# Tracing replacements in a minibinder against a DUF4145 protein

The target is a DUF4145 domain-containing protein from Pseudomonadota: MADGTQGKLLSPLNDIEVVRVLLADLHDDLGGKVARFHQLSDLSGVLGSTGTMLPGGETAYAAWIEARASFVHGNYVATVMLCQGLAEHVLAAELVLGIQAEELPKKISFQETLRRCLARGVLSQNDVDDLRRLMDLRNPLSHFRNIDDLSNLSRRALGSALSAQTHLLLDATFAVSMAVRLLALPAFRLGD

The starting binder has 89 residues: SSGFLSKKLQKVLVVKISEFLEANGLKFVPPNGGDYDPSQKPPEENLEIFQAIVEKLKKFAKQFGWSEEKVEKIEEIEKIVKDYEKEIS

At the site, a binder strand spanning Leu26 to Val29 pairs with a target strand running from Thr52 to Pro55. The binder's first and second helices both meet target Met53, and the second also reaches the target's Thr50, Leu97 and Leu190.

All structures and outcomes here are computed, with each replacement's effect inferred from a predicted interface rather than measured. Each trial starts from the baseline, meaning the best design so far.

## Trial 1: E48N and F64G

On this prediction, E48N with F64G would leave binding about the same, so the baseline stands. In the second helix, Asn48 loses glutamate's hydrogen bond to target Ser49, and Gly64 gives up packing against target Leu97 and Gly98. Binder Phe60 now meets Leu97, which may compensate.

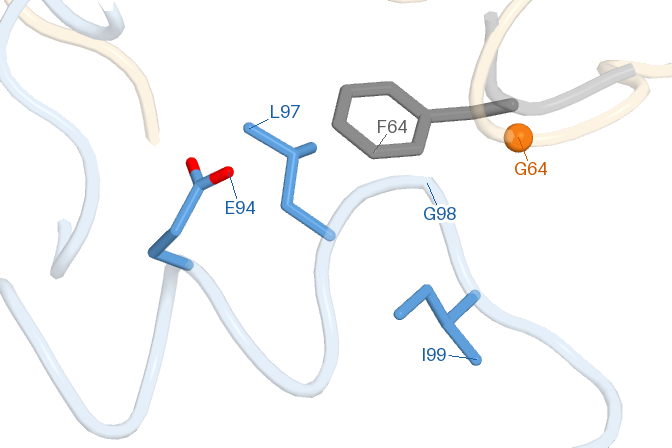
F64G near target Glu94, Leu97, Gly98 and Ile99, with the old side chain gray, the new residue orange and the target blue. Here and below, any dashes link polar atoms that lie close in one sampled model; a bond that most other predictions lack is treated as absent in the text.

## Trial 2: I49F and L57M

The I49F, L57M form is predicted to grip about as tightly and is not kept. Within the second helix, Phe49 loses isoleucine's packing against target Thr50, while Met57, like leucine, only grazes target Met53. New contacts elsewhere may offset the loss.

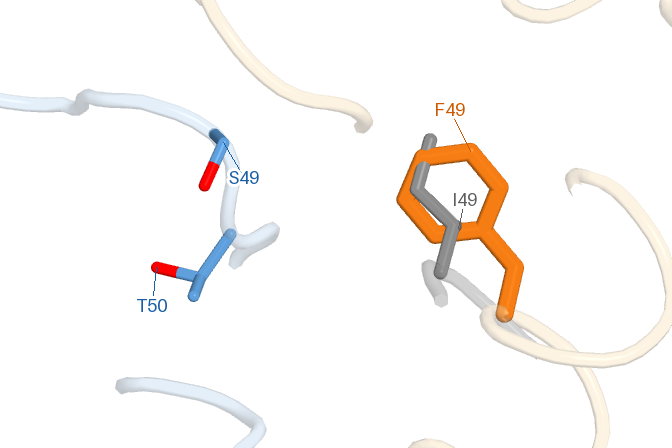
I49F beside target Ser49 and Thr50.

## Trial 3: L26I, G34R and L57H

In short, the prediction for L26I, G34R and L57H is far worse. On the strand, Ile26 keeps target Met53 but loses Pro55. Loop residue Arg34 brings a positive charge near target Arg68, and helical His57 puts a polar ring against Met53. Any of these could contribute.

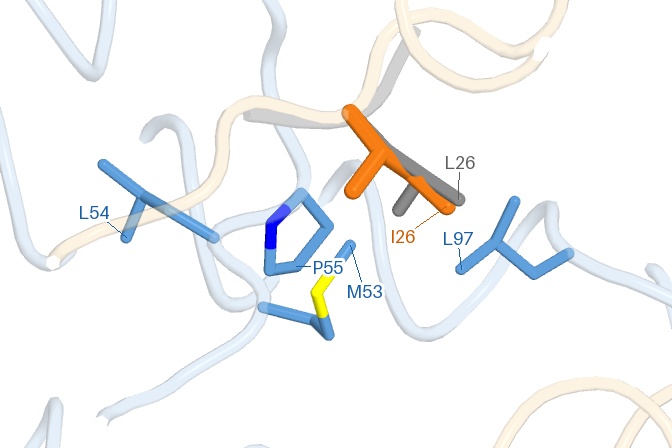
L26I with target Met53, Leu54, Pro55 and Leu97.

## Trial 4: D35L, E48P and I49L

As modelled, D35L, E48P and I49L would weaken binding. Loop position 35 still only brushes target Tyr61. Pro48 loses target Ser49 and Thr50, and Leu49 scarcely reaches Thr50. Proline lacks a backbone amide hydrogen, so it may also unsettle the second helix.

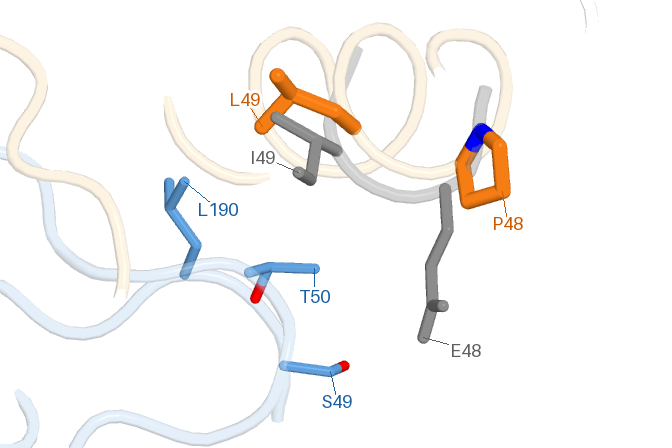
I49L and E48P near target Ser49, Thr50 and Leu190.

## Trial 5: L21T and F64H

The L21T, F64H form is predicted to grip more tightly and becomes the baseline. Thr21, in the first helix, still rests against target Met53. His64 preserves ring packing against target Leu97 and Gly98 while adding a hydrogen bond to Glu94. That combination plausibly helps, although neither replacement is tested alone.

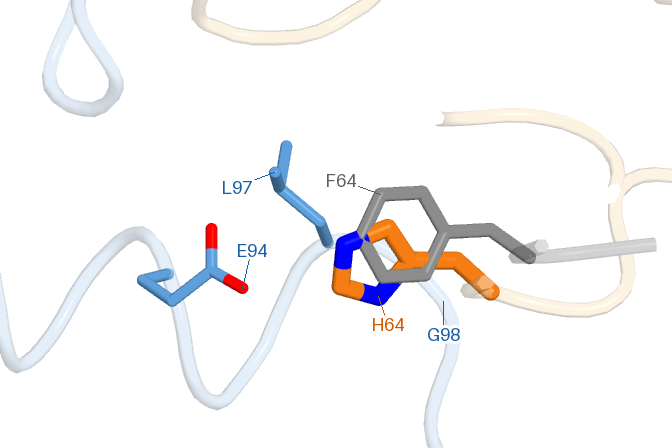
F64H with target Glu94, Leu97 and Gly98.

## Trial 6: G25L, L26P and P30L

The computed verdict on G25L, L26P and P30L is far worse. The binder cannot be placed reliably, so its new contacts are unknown. Previously, Gly25 bonded to the backbone of target Gly56 and Gly57, and Leu26 lay against target Met53, Pro55 and Leu97. Changing glycine and proline positions around the strand may disrupt its pairing.

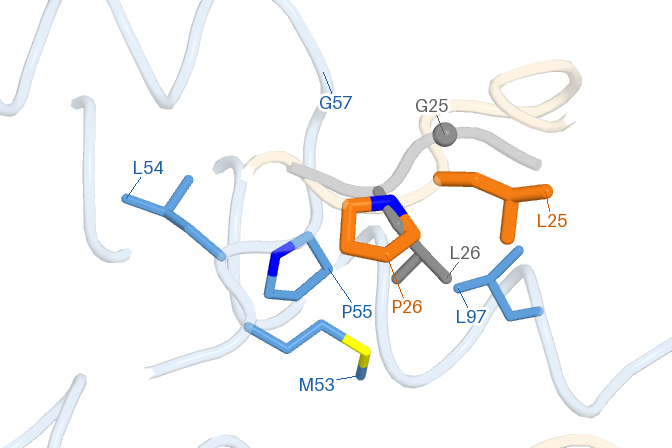
L26P and G25L with target Met53, Pro55, Gly57 and Leu97.

## Trial 7: F28W, P42E and I49V

F28W, P42E and I49V would make little difference to predicted binding, and the baseline stays. On the strand, Trp28 retains target Met53 and Leu190 and adds a hydrogen bond to the Thr50 backbone. Val49 keeps its packing against Thr50, and loop position 42 remains unengaged. Hydrogen bonds lost elsewhere may cancel the gain.

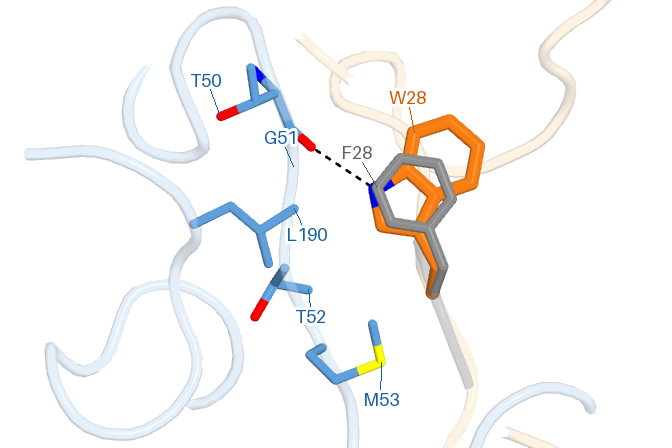
F28W among target Thr50, Met53 and Leu190.

## Trial 8: L26V, G34K and I49P

The L26V, G34K, I49P form is expected to hold far less tightly. The shorter Val26 loses target Pro55, Lys34 loses glycine's backbone hydrogen bond to target Tyr61, and Pro49 leaves target Thr50. With strand, loop and helix all affected, the cause cannot be isolated.

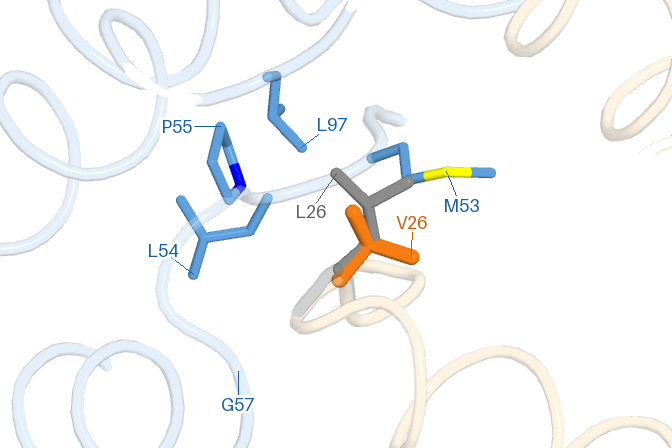
L26V near target Met53, Pro55 and Leu97.

## Trial 9: E48S and F60P

In a word, the prediction for E48S with F60P is worse. Ser48 drops the hydrogen bond to target Ser49, and Pro60 loses phenylalanine's packing against target Met53 and Leu97. Losing that bond is tolerated in trial 1, so the helical proline is the likelier cause.

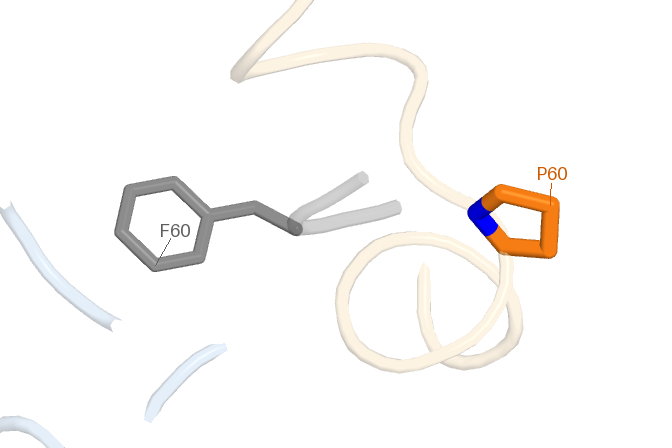
F60P, with the old binder overlaid on the new pose and no target residue near enough to draw.

## Trial 10: L26I and K56V

On this prediction, L26I with K56V would make binding much weaker. Ile26 again misses target Pro55. In the second helix, Lys56 donates hydrogen bonds to the backbone of target Pro186, Ala187 and Arg189. Valine packs against target Met53 and Leu190 but has no amine to supply those bonds.

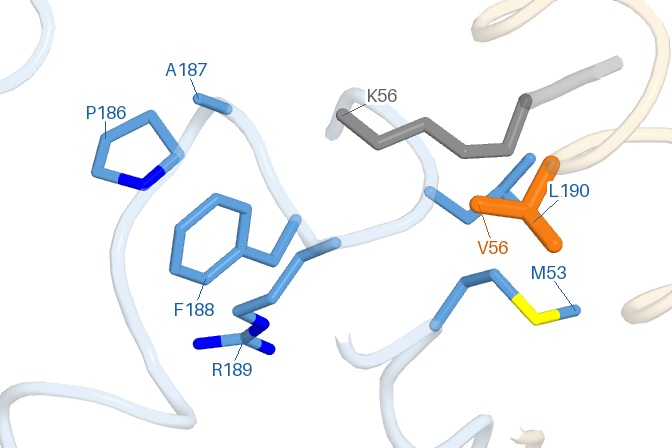
K56V with target Met53 and Pro186 through Leu190.

## Trial 11: G25K and V29Y

The G25K, V29Y form has a looser predicted grip. Both positions keep their backbone bonds, and Tyr29 adds packing against target Trp64 and Leu183. However, binder Gly33, Gly34 and Asp35 lose hydrogen bonds to target Trp64 or Tyr61, suggesting that the bulky ring displaces their loop.

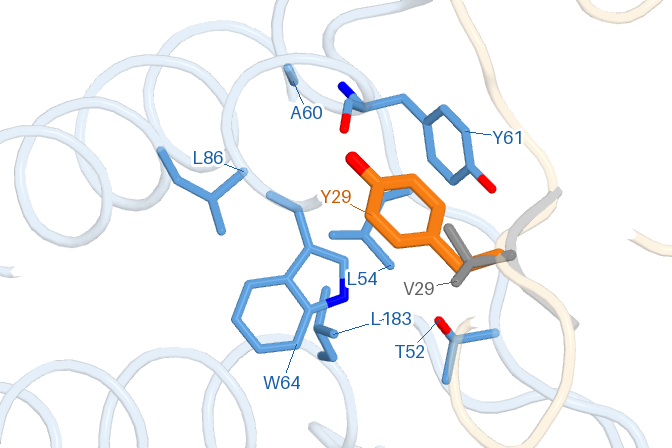
V29Y among target Thr52, Leu54, Tyr61, Trp64 and Leu183.

## Trial 12: P31T, K56F and H64K

For P31T, K56F and H64K, the one-word prediction is worse. Loop residue Thr31 trades target Ser49, Thr50 and Gly51 for Gly48. Phe56 retains packing but forfeits lysine's hydrogen bonds. Lys64 gains a salt bridge to target Glu94, though nearby target Arg120 may repel it.

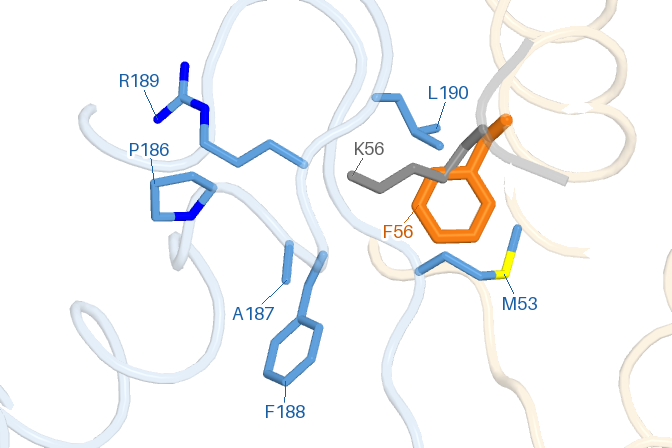
K56F with target Met53 and Pro186 through Leu190.

## Trial 13: F28W, F60Y and H64F

As computed, F28W, F60Y and H64F would leave binding much the same, and they are not kept. Trp28 and Tyr60 add hydrogen bonds to the target backbone at Thr50 and Ala187, respectively. Phe64 keeps its packing but cannot bond to target Glu94, so gains and losses may balance.

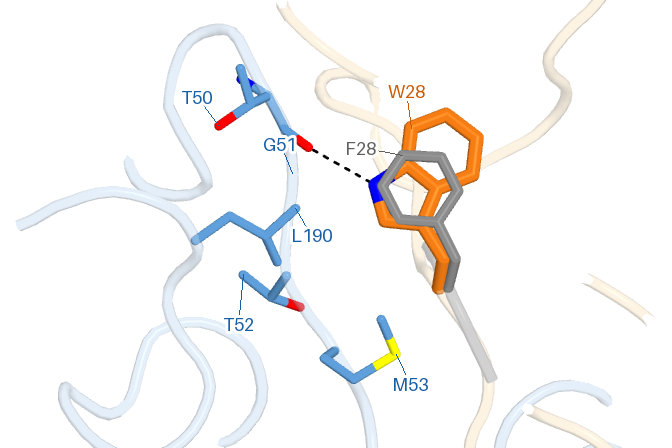
F28W beside target Thr50, Met53 and Leu190.

## Trial 14: S6G, V29I and G65K

The S6G, V29I, G65K form is predicted to grip more tightly and becomes the baseline. Ile29, one carbon larger than valine, maintains strand pairing and reaches target Leu183. Position 6, in the first helix, makes no lasting contact, and loop residue Lys65 only skims target Ile99. Fuller packing is a plausible explanation, but binder Gln63 also gains a hydrogen bond to target Glu94.

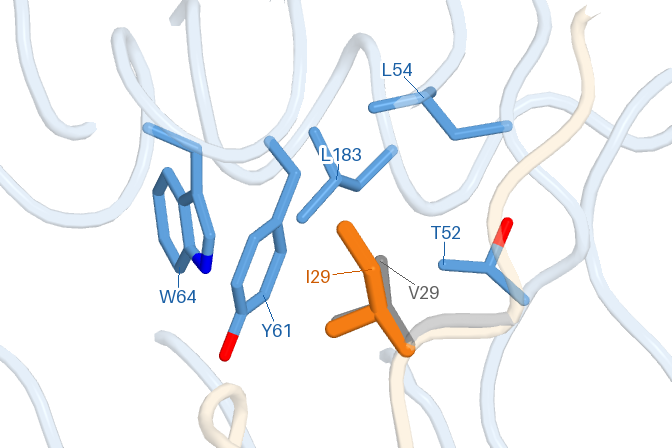
V29I among target Thr52, Leu54, Tyr61, Trp64 and Leu183.

## Trial 15: T21L, P31S and H64V

Summed up, T21L, P31S and H64V are predicted to be far worse. Leu21 still meets target Met53. Where proline lay along target Gly48 through Gly51, Ser31 touches only Ser49, and Val64 loses target Glu94 and Leu97. Both losses could matter.

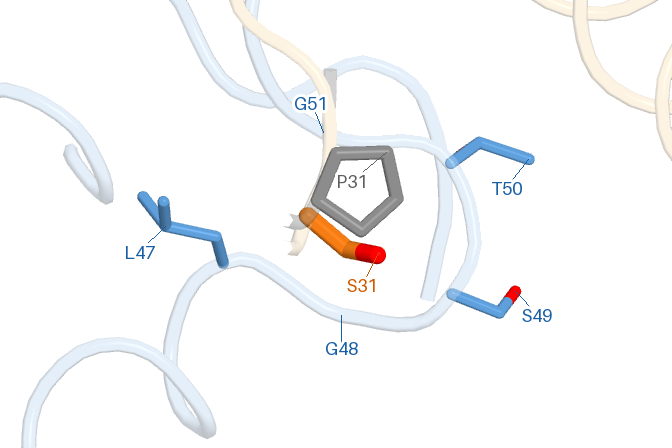
P31S beside target Leu47 through Gly51.

## Trial 16: Q10R and D35K

On this prediction, Q10R with D35K would leave binding about unchanged, so the baseline stands. Position 10, in the first helix, stays out of steady contact. Lys35 loses aspartate's hydrogen bonds to target Tyr61, suggesting that they are dispensable here.

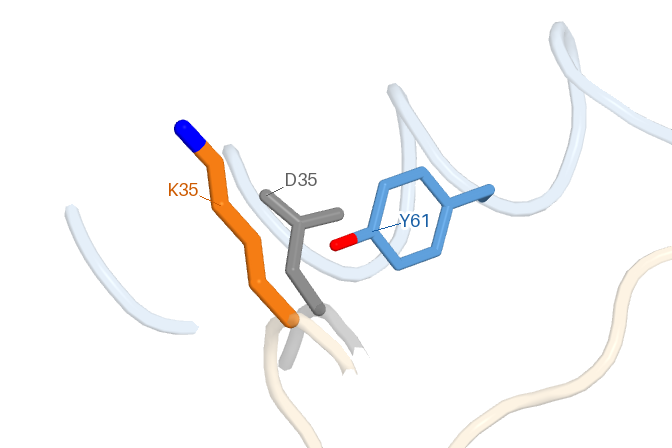
D35K beside target Tyr61.

## What the predictions favor

The best design carries S6G, L21T, V29I, F64H and G65K. Its interface is confidently modelled and predicted to be far better than the starting one.

Its sequence is: SSGFLGKKLQKVLVVKISEFTEANGLKFIPPNGGDYDPSQKPPEENLEIFQAIVEKLKKFAKQHKWSEEKVEKIEEIEKIVKDYEKEIS

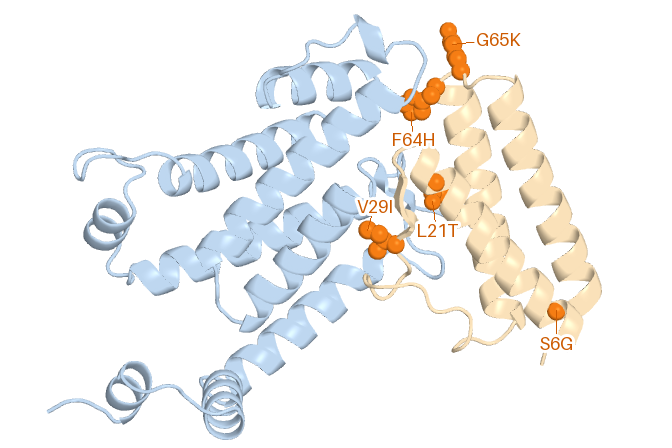
The final complex, with the target pale blue, the binder pale orange and side chains that differ from the start as orange spheres.

Because replacements come in groups, lessons about single positions remain inferences. The predictions favor an intact binder strand, with Leu26 reaching target Pro55 and an aromatic residue at 28 covering target Met53 and Leu190. Position 29 appears to suit a medium, branched hydrophobic side chain such as isoleucine, followed by Pro31 against the target loop.

In the binder's second helix, they favor Lys56 bonding to the target backbone and an aromatic residue at 60 against target Met53. At 64, histidine offers both packing against target Leu97 and a hydrogen bond to Glu94.

The changes to avoid are those seen in designs with weaker predicted binding: isoleucine or valine at 26, tyrosine at 29, loss of Pro31, a positive charge at 34, a nonpolar residue at 56, and proline within the strand or second helix.